User: Here are the two sequences.
Target, UPF0102 protein E3J79_02255, a bacterial protein: MITKQKALGNRGEKLVADKLEKQGFTILARNYRKQFGEIDLIASNKDLLIFVEVKLRSSNNIDLAELIVPVKQRRISAAAKAYIAEKNYTNKFCRFDVALIYTAADTPCITYIANAFYVCD
Starting antibody Fv, heavy then light variable domain: VH: QVQLQQPGTELVKPGASVKLSCKASGYTSTSSFMHWVKQRPGQGLEWIGHILTSNGRTNYNEKFKRMATLTVDKSSSTAYMQLSSLTSEDSAVYYCAREDRVRGQTQEYWGQGTSVTVSS VL: EIQMTQTTSSLSASLGDRVTISCRASQDIFNNLNWYQQKPDGTVKLLIYYAYILHSGVPSRFSGSGSGTDYSLTISNLEQEDIATYFCQQFLSLRYTFGGGTKLEIK

Here is the predicted structure of the unmutated complex.
């Protein structure tokens, strides 16, 4: 049984994936998980490999300072490094993005923040 | 506050190379983009490329890929752009801009620009 | 590549006016857009990032708006120091692109 919250999350991720495809990205993975981290969407185009965190919001107010806390950034970065090694993508430029889904209306709204944080080597 | 120091002027001969510097001082994060931007006299801004200071990875505007090379020296907090095989079309002001992400907030500051003149 | 168009290349206004400068992207850029001010002496400053967020130290008379492909910079209560050229710039794609600029002059 899928809860209303889980169904909204799944719909939000699909909307983000669809918008990325319209921008020329190929979706490589969804809900990529390791013990030490996870990534909601992984996509690529000719030049770029992106790692996307999708967040549901009940408010359309945006506080960029609180988007991804440092602990979460490290977990996403670690999972990204594992993915790159596993798939041998060592020569692509990588970017970490955040998609915010505002769900108060019947139609979800997406705010997409490219390059929301930088990888730590 | 971050400050970026660029030389004011460079005079070069056609066919030569020039290496432009951009020295950062003040607050700096360990991972920033250093951008380079070209502006010909009376014209708009044109993005050349950027370099991630933490690992040296670069991304270039295809138009400049064969003539521009971006590097960083972390020990001196200095970014460099080498321009090769210069022609008169390369006479322009070249800006560096440092983009930091601090707690999700963008902090971006520009150098004063270096005026490059290519003439015989 | 994502093209950025500022159809108004020059704009004149009086002190105290409310001025709006437009910018259009060739595709949806999801508010991944900056506004820059270039003073006559060549000094460039970021004014607004993510379409509507004021950069540190920017006066509150500057504001950004828009979504999708259509974006605007508004200057309320125009001051003499606002004489400059204003550029929009998208950063959704790796190949960052600027609009052609809008030169603002005081009557």
């Amino acid at each position: 049984m899928i809860t209303k919250q889980k169904a909204l999350g799944n719909r939000g991720e699909k909307l983000v994936a669809d918008k990325l495809e319209k921008q020329g990205f190929t979706i490589l993975a969804r809900n990529y998980r390791k013990q030490f981290g996870e990534i909601d969407l992984i996509a690529s185009n000719k030049d770029l490999l992106i790692f996307v965190e999708v967040k549901l919001r009940s408010s359309n107010n945006i506080d960029l300072a609180e988007l991804i806390v440092p602990v979460k950034q490290r977990r996403i970065s670690a999972a990204a490094k594992a993915y790159i090694a596993e798939k041998n993508y060592t020569n692509k430029f990588c970017r970490f993005d955040v998609a915010l889904i505002y769900t108060a209306a019947d139609t979800p709204c997406i705010t997409y923040i490219a390059n929301a944080f930088y990888v730590c080597d | 506050q971050v400050q970026l120091q660029q030389p004011g002027t460079e005079l070069v001969k056609p066919g030569a190379s020039v290496k432009l510097s951009c020295k950062a001082s003040g607050y700096t994060s360990t991972s920033s983009f250093m951008h380079w931007v070209k502006q010909r006299p009376g014209q708009g801004l044109e993005w050349i490329g950027h370099i991630l200071t933490s690992n040296g990875r670069t991304n270039y505007n295809e138009k400049f890929k064969r003539m521009a090379t971006l590097t960083v020296d972390k020990s001196s907090s200095t970014a460099y752009m080498q321009l090769s095989s210069l022609t008169s079309e390369d006479s322009a002001v070249y800006y560096c801009a440092r983009e930091d992400r601090v707690r999700g907030q963008t902090q971006e500051y520009w150098g004063q620009g270096t005026s490059v003149t290519v003439s015989s | 590549e994502i093209q950025m168009t500022q159809t108004t290349s020059s704009l004149s206004a009086s002190l105290g006016d409310r001025v709006t400068i437009s910018c259009r992207a060739s595709q949806d850029i999801f508010n991944n857009l900056n506004w820059y001010q270039q003073k006559p002496d060549g000094t460039v400053k970021l004014l607004i990032y993510y379409a509507y967020i004021l950069h540190s130290g920017v006066p509150s008379r500057f504001s950004g708006s828009g979504s999708g492909t259509d974006y605007s910079l508004t200057i309320s209560n125009l001051e003499q120091e606002d004489i400059a050229t204003y550029f929009c710039q998208q950063f959704l794609s790796l190949r960052y692109t600027f609009g052609g600029g809008t030169k603002l002059e005081i009557k």
Where does the antibody sit?

Model: Every structure and binding effect discussed here is inferred by computation, not observed, and whether any of these designs really binds is unknown. Residues are numbered sequentially along each chain. The modelled site on the target combines a helix (Lys19, Gln23), strands (Leu48, Phe93, Arg95, Tyr112, Ile113) and loops (Asp47, Ile62, Asp63, Asn115 to Tyr118). The heavy chain covers Phe93 and the Asn115–Tyr118 loop; the light chain covers the helix and the Tyr112 strand.

User: Take a variant with heavy E99W and G104V in CDR-H3, light F30R in CDR-L1 and light Y52M in CDR-L2. Heavy Glu99 hydrogen-bonds target Tyr118, heavy Gly104 only grazes Leu64, light Phe30 packs against Lys19, Gln23 and Tyr112, and light Tyr52 against Ile62. Is it a predicted gain or loss for binding?

Model: Seemingly a loss, and a large one by prediction; the starting design remains the incumbent. The model gives no reliable pose, so new contacts can't be read. One likely problem is light Arg30, whose positive charge would sit near target Lys19, but the four replacements can't be separated.

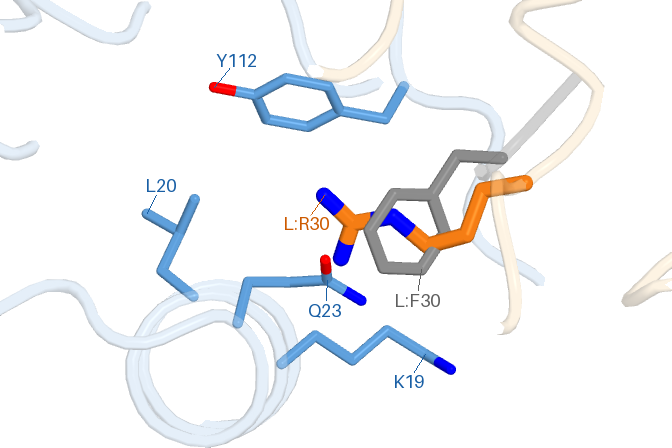
Light F30R laid onto the earlier design's pose, old side chain gray and new one orange, with target Lys19, Leu20, Gln23 and Tyr112 in blue. Only one of the repeated predictions is pictured each time, with dashes for its possible hydrogen bonds; only those that persist from model to model count as bonds in the text.

User: How would light F30M with light L92F change engagement? Light Phe30 has the contacts just described; light Leu92, in CDR-L3, packs on target Tyr112 and hydrogen-bonds Arg95 through its backbone.

Model: It is predicted to strengthen engagement greatly, and both replacements carry forward into a new incumbent. Light Phe92 keeps the Arg95 bond and now packs on Gln23, Phe25 and Tyr112, while light Met30 still covers Lys19 and Tyr112. The larger aromatic at 92 probably buries more surface, though the pair was not split.

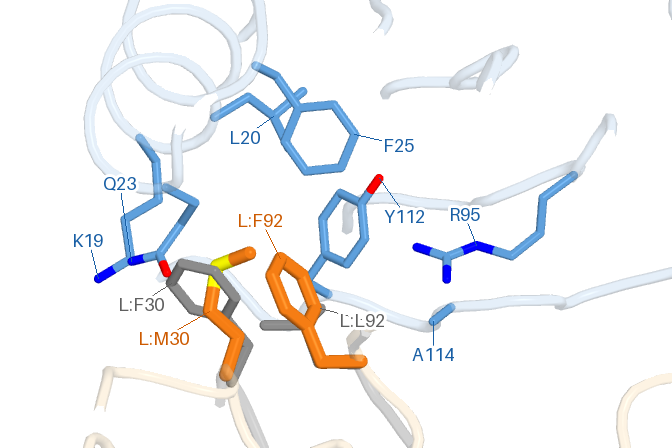
Light L92F and F30M, with target Lys19, Leu20, Gln23, Phe25, Arg95, Tyr112 and Ala114.

User: How is the predicted favourability of binding affected by heavy S54Q and D100P with light F91S and F92L? Heavy Ser54 and Asp100 only graze target Val119 and Tyr118; light Phe91 packs on Ala114, and light Phe92 is as you describe.

Model: It is predicted to go down, so the incumbent stays. Light Leu92 keeps Arg95 and Tyr112 but loses Gln23 and Phe25, and light Ser91 just brushes Arg95 and Ala114. Heavy Gln54 finds no steady partner; heavy Pro100 still grazes Tyr118. Smaller light-chain side chains probably fill the surface less well, but the cause isn't isolated.

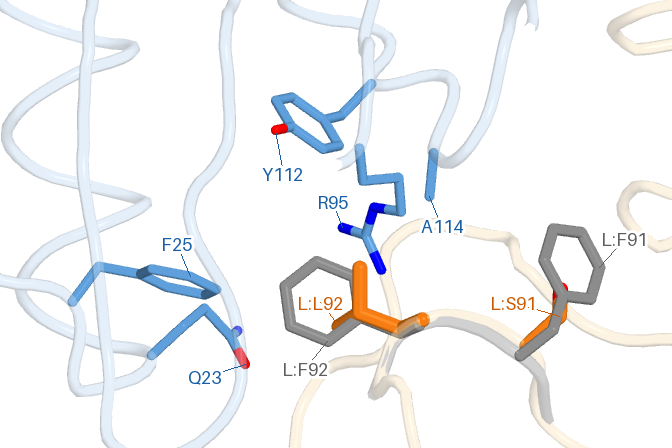
Light F92L and F91S, with target Gln23, Phe25, Arg95, Tyr112 and Ala114.

User: Is combining heavy S32V and E99M with light F92E and L94M predicted to weaken binding? Heavy Ser32, in CDR-H1, grazes target Tyr118, which heavy Glu99 now bonds through its backbone. Light Phe92 is unchanged, and light Leu94 packs on Asp47, Leu48 and Phe93.

Model: Yes, by a wide margin in the prediction, and the incumbent stands. No trustworthy pose emerges. Light Glu92 would put a charge where an aromatic ring packs, which may contribute, but any of the four could be responsible.

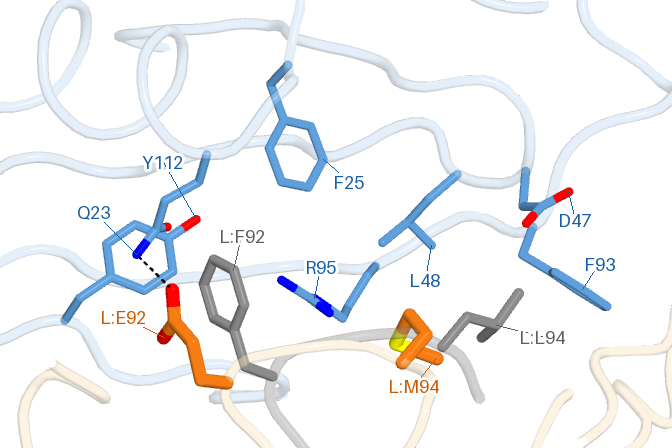
Light F92E and L94M, with target Gln23, Phe25, Asp47, Leu48, Phe93, Arg95 and Tyr112.

User: Does the model predict weaker binding for heavy S54M, R103L and G104Y with light N32M? Heavy Arg103 packs on target Ala65, shares a backbone-to-backbone bond with it and forms a salt bridge with Glu66. Light Asn32's side chain bonds the backbones of Tyr112 and Ala114, and it packs on Ala114. Heavy Ser54 and Gly104 make only slight contacts.

Model: Yes, the predicted binding is much weaker, and the incumbent is kept. The pose is again too uncertain to interpret. Methionine cannot replace asparagine's side-chain hydrogen bonds, a plausible part of the loss.

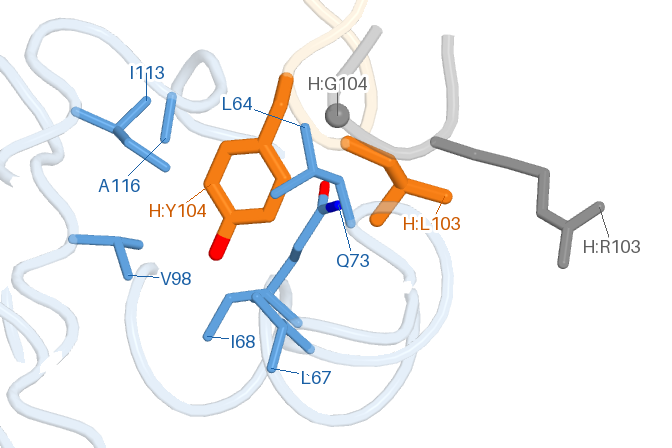
Heavy G104Y and R103L, with target Leu64, Leu67, Ile68, Gln73, Val98, Ile113 and Ala116.

User: Is the variant with heavy F33L and light Y50R, Y52E and F92S a predicted gain or loss? Heavy Phe33 packs on target Phe93 and Tyr118. Light Tyr50 packs on Ile113 and bonds the Ala114 backbone, light Tyr52 grazes Ile62, and light Phe92 is as before.

Model: Seemingly neither; the prediction is a wash, and the incumbent stays. Heavy Leu33 keeps only Tyr118, light Ser92 only its backbone bond to Arg95, and light Glu52 nothing steady. Light Arg50, however, packs on Ile113 and bonds the Tyr112 backbone. Its length and polarity may let it stand in for tyrosine.

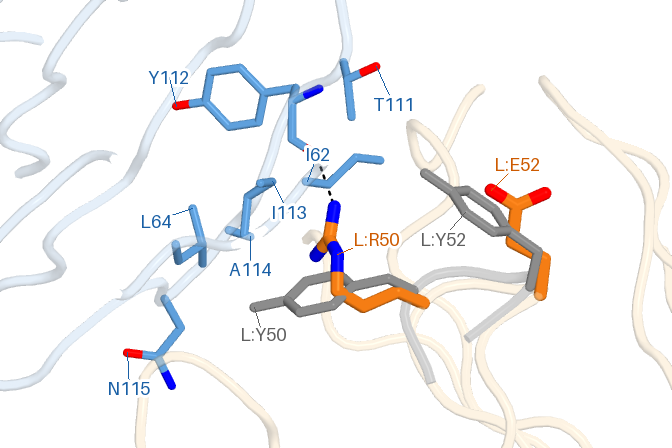
Light Y50R and Y52E, with target Ile62, Leu64, Thr111, Tyr112, Ile113, Ala114 and Asn115.

User: How would light F91Y alone change engagement, given that Phe91 packs on target Ala114?

Model: It is predicted to strengthen it, plainly if not dramatically, and Tyr91 joins the incumbent. The contacts don't fully explain this: Tyr91 only brushes Arg95 and Ala114, although light Tyr50 now also packs on Ile62. Tyrosine does retain the aromatic ring.

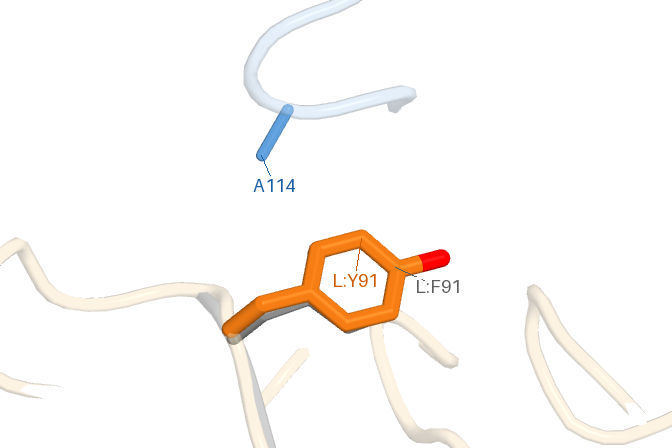
Light F91Y, with target Ala114.

User: What do heavy Q105L and light S93D do to the predicted favourability of binding? Heavy Gln105 packs on target Leu64, and light Ser93 grazes Arg95.

Model: It goes down in the prediction, so neither is kept. Heavy Leu105 finds no steady contact, light Asp93 merely grazes Asn45 and Arg95, and light Leu94 loses Asp47. The lost packing may matter, but the pair can't be untangled.

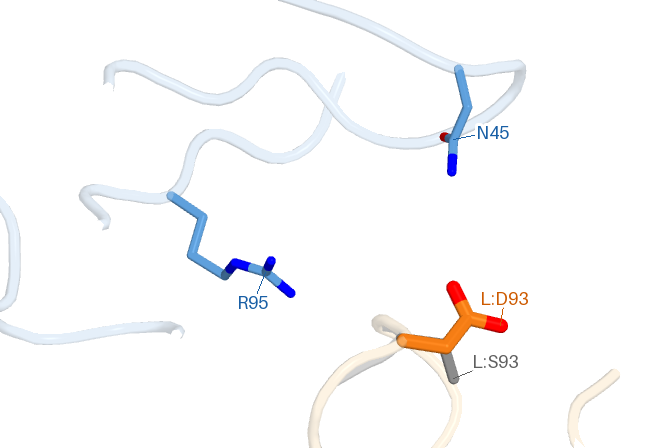
Light S93D, with target Asn45 and Arg95.

User: Is heavy S32H predicted to weaken binding? Ser32 just grazes target Tyr118.

Model: No, predicted binding looks unaffected, and the incumbent keeps serine. His32 also only grazes Tyr118, while heavy Glu99 gains a hydrogen bond to it. A position with so little contact probably has little influence.

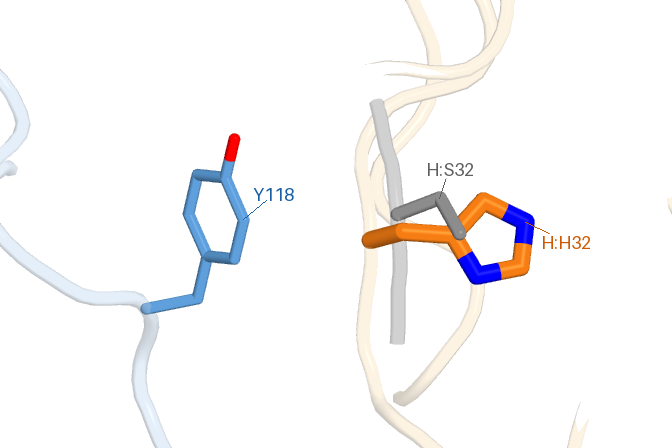
Heavy S32H, with target Tyr118.

User: Is light Y50N with Y52F predicted to bind less well than the incumbent? Tyr50 now packs on target Ile62, Thr111, Tyr112 and Ile113 and bonds the Tyr112 backbone; Tyr52 grazes Ile62.

Model: Yes, the predicted binding is much weaker, and the incumbent remains. Light Phe52 gains packing on Ile62 and Thr111, yet light Asn50 only grazes Thr111, Tyr112 and Ile113. Asparagine is probably too short to replace tyrosine here.

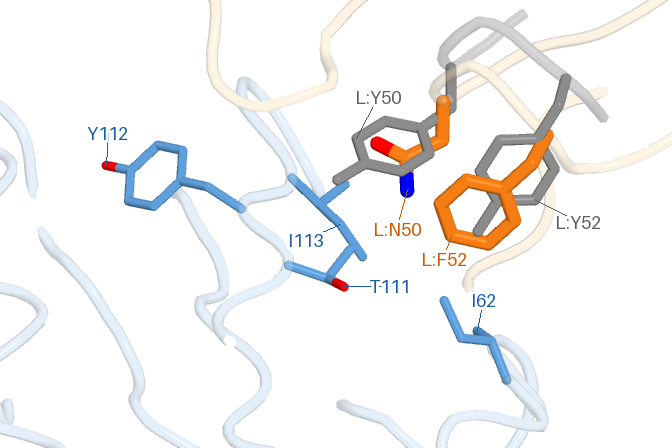
Light Y50N and Y52F, with target Ile62, Thr111, Tyr112 and Ile113.

User: Is heavy R103G a predicted gain or loss? Arg103 packs on target Ala65 and shares a backbone-to-backbone bond with it.

Model: Seemingly neither, by prediction, and arginine stays in the incumbent. Gly103 just grazes Leu64 and Ala65. As this is a single replacement, it suggests that the arginine side chain adds little.

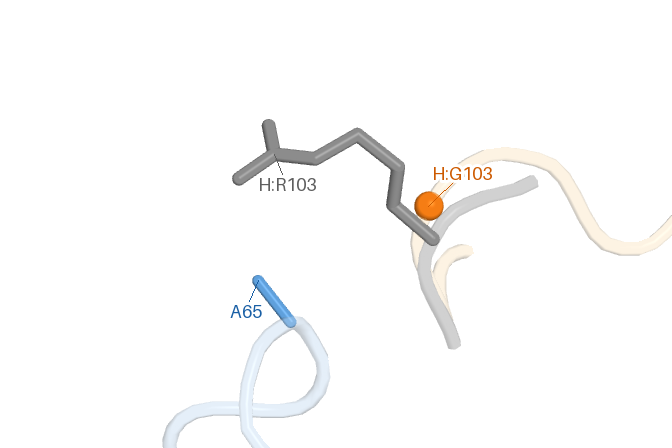
Heavy R103G, with target Ala65.

User: How would heavy R57Y, in CDR-H2, change engagement? Arg57's side chain bonds the target Lys92 backbone.

Model: It is predicted to leave engagement unchanged, so the incumbent keeps arginine. Tyr57 packs on Phe93 and bonds the Cys94 backbone instead. One set of contacts probably compensates for the other.

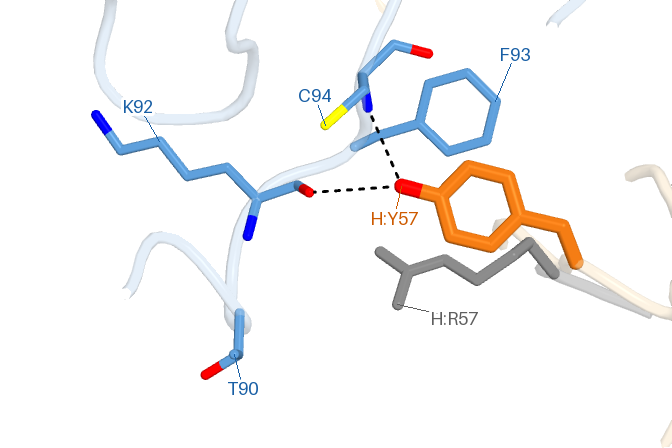
Heavy R57Y, with target Thr90, Lys92, Phe93 and Cys94.

User: How is predicted favourability affected by heavy S31R, N59H and Q105M with light Y50N? Heavy Ser31 grazes target Tyr118, heavy Asn59 packs on Phe93, heavy Gln105 on Leu64, and light Tyr50 is as before.

Model: It drops sharply in the prediction, and the incumbent holds. Heavy Arg31 packs on Tyr118 and heavy His59 stays on Phe93, but heavy Met105 and light Asn50 have no steady contact. Heavy Arg57 also loses its Lys92 bond. Asparagine's short reach is again a likely contributor, not a proven one.

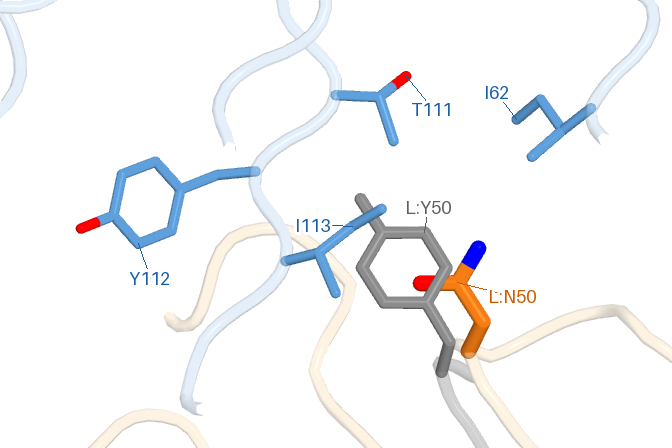
Light Y50N, with target Ile62, Thr111, Tyr112 and Ile113.

User: Is heavy S32K with light F92L predicted to weaken binding? Heavy Ser32 grazes target Tyr118; light Phe92 packs on Gln23, Phe25 and Tyr112.

Model: Yes, it is predicted to, and the incumbent is retained. Heavy Lys32 still only grazes Tyr118, whereas light Leu92 keeps its backbone bond to Arg95 but loses the packing. Losing the aromatic ring is the likelier reason, though lysine isn't excluded.

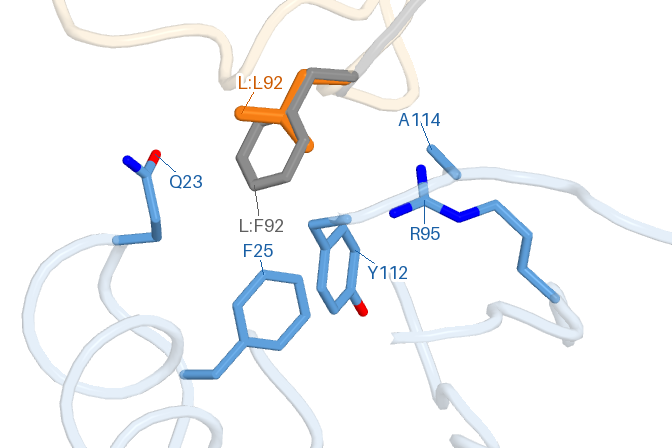
Light F92L, with target Gln23, Phe25, Arg95, Tyr112 and Ala114.

User: Are heavy R101K, V102I, Q105L and E108L together predicted to bind less well? Arg101 bonds the target Asn115 backbone and packs on Ala116 and Tyr118; Gln105 packs on Leu64; Val102 and Glu108 have no steady contact.

Model: No; the predicted binding is better, and all four enter the incumbent. Lys101 keeps its bond and packs along Asn115 to Tyr118, Leu105 packs on Ile113, and heavy Glu99 now bonds both Asn115 and Tyr118. Ile102 and Leu108 still touch nothing steadily. Fuller contact with that loop may explain the gain, but no single replacement earns the credit.

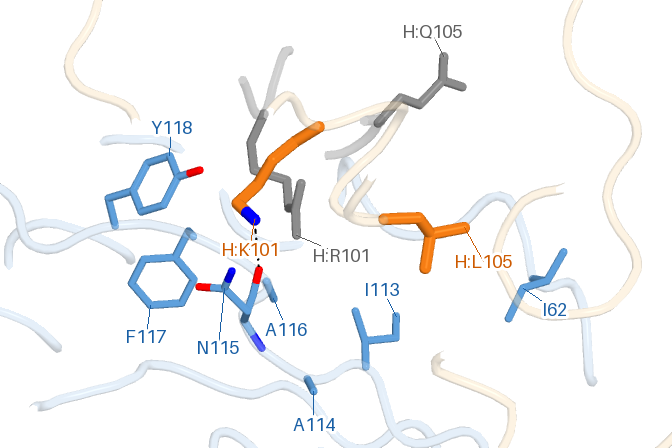
Heavy R101K and Q105L, with target Ile62, Ile113, Ala114, Asn115, Ala116, Phe117 and Tyr118.

User: Is heavy E99M with G104V a predicted gain or loss? Glu99 bonds target Asn115 and Tyr118; Gly104 grazes Ile113, Asn115 and Ala116.

Model: Seemingly a loss in the prediction, so the incumbent is unchanged. Val104 gains packing on Leu67, Ile113 and Ala116, and Met99 packs on Asn115 and Tyr118. Methionine, however, cannot reproduce glutamate's hydrogen bonds, which may outweigh that packing.

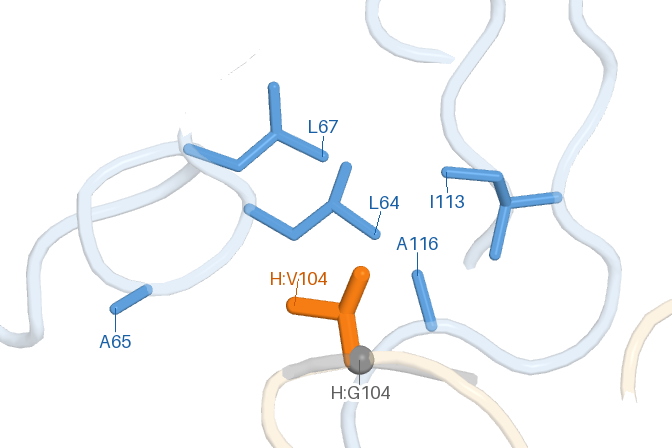
Heavy G104V, with target Leu64, Ala65, Leu67, Ile113 and Ala116.

User: Which design is best overall?

Model: The last incumbent: the starting design with light F30M, F91Y and L92F and heavy R101K, V102I, Q105L and E108L. It is predicted to bind far better than the start, with a confidently modelled interface.
Best design: VH: QVQLQQPGTELVKPGASVKLSCKASGYTSTSSFMHWVKQRPGQGLEWIGHILTSNGRTNYNEKFKRMATLTVDKSSSTAYMQLSSLTSEDSAVYYCAREDKIRGLTQLYWGQGTSVTVSS VL: EIQMTQTTSSLSASLGDRVTISCRASQDIMNNLNWYQQKPDGTVKLLIYYAYILHSGVPSRFSGSGSGTDYSLTISNLEQEDIATYFCQQYFSLRYTFGGGTKLEIK

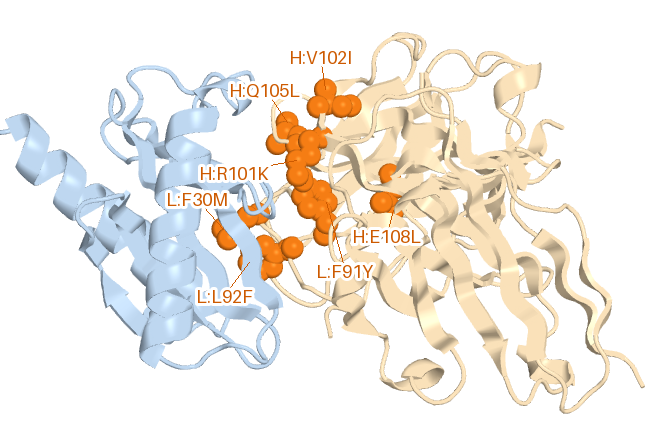
The whole complex, target pale blue and binder pale orange, with side chains that differ from the start as orange spheres.

User: So what does this target want from a binder?

Model: The predictions favor an aromatic at light 92, against target Gln23, Phe25 and Tyr112: phenylalanine arrived with a large gain, and both sets replacing it with leucine did worse, though a set containing serine broke even. At light 91, tyrosine is the one gain isolated to a single replacement. Light 50 wants a long side chain that can both pack and hydrogen-bond; tyrosine serves, arginine appeared in a neutral set, and asparagine in two heavy losses.

Keep light Asn32 for the Tyr112 and Ala114 backbones, and heavy Glu99 for Asn115 and Tyr118; every set that changed either did worse, though neither was tested alone. Lysine at heavy 101 suits the Asn115–Tyr118 loop. Heavy 32, 57 and 103 each tolerated a single replacement, so they offer freedom.

Be wary of positive charge at light 30 near Lys19, negative charge at light 92, and side chains larger than glycine at heavy 104. These appeared only in losing combinations, so they are suspects, not established causes. Heavy Leu105 fell on both sides, so its value seems to depend on its neighbours.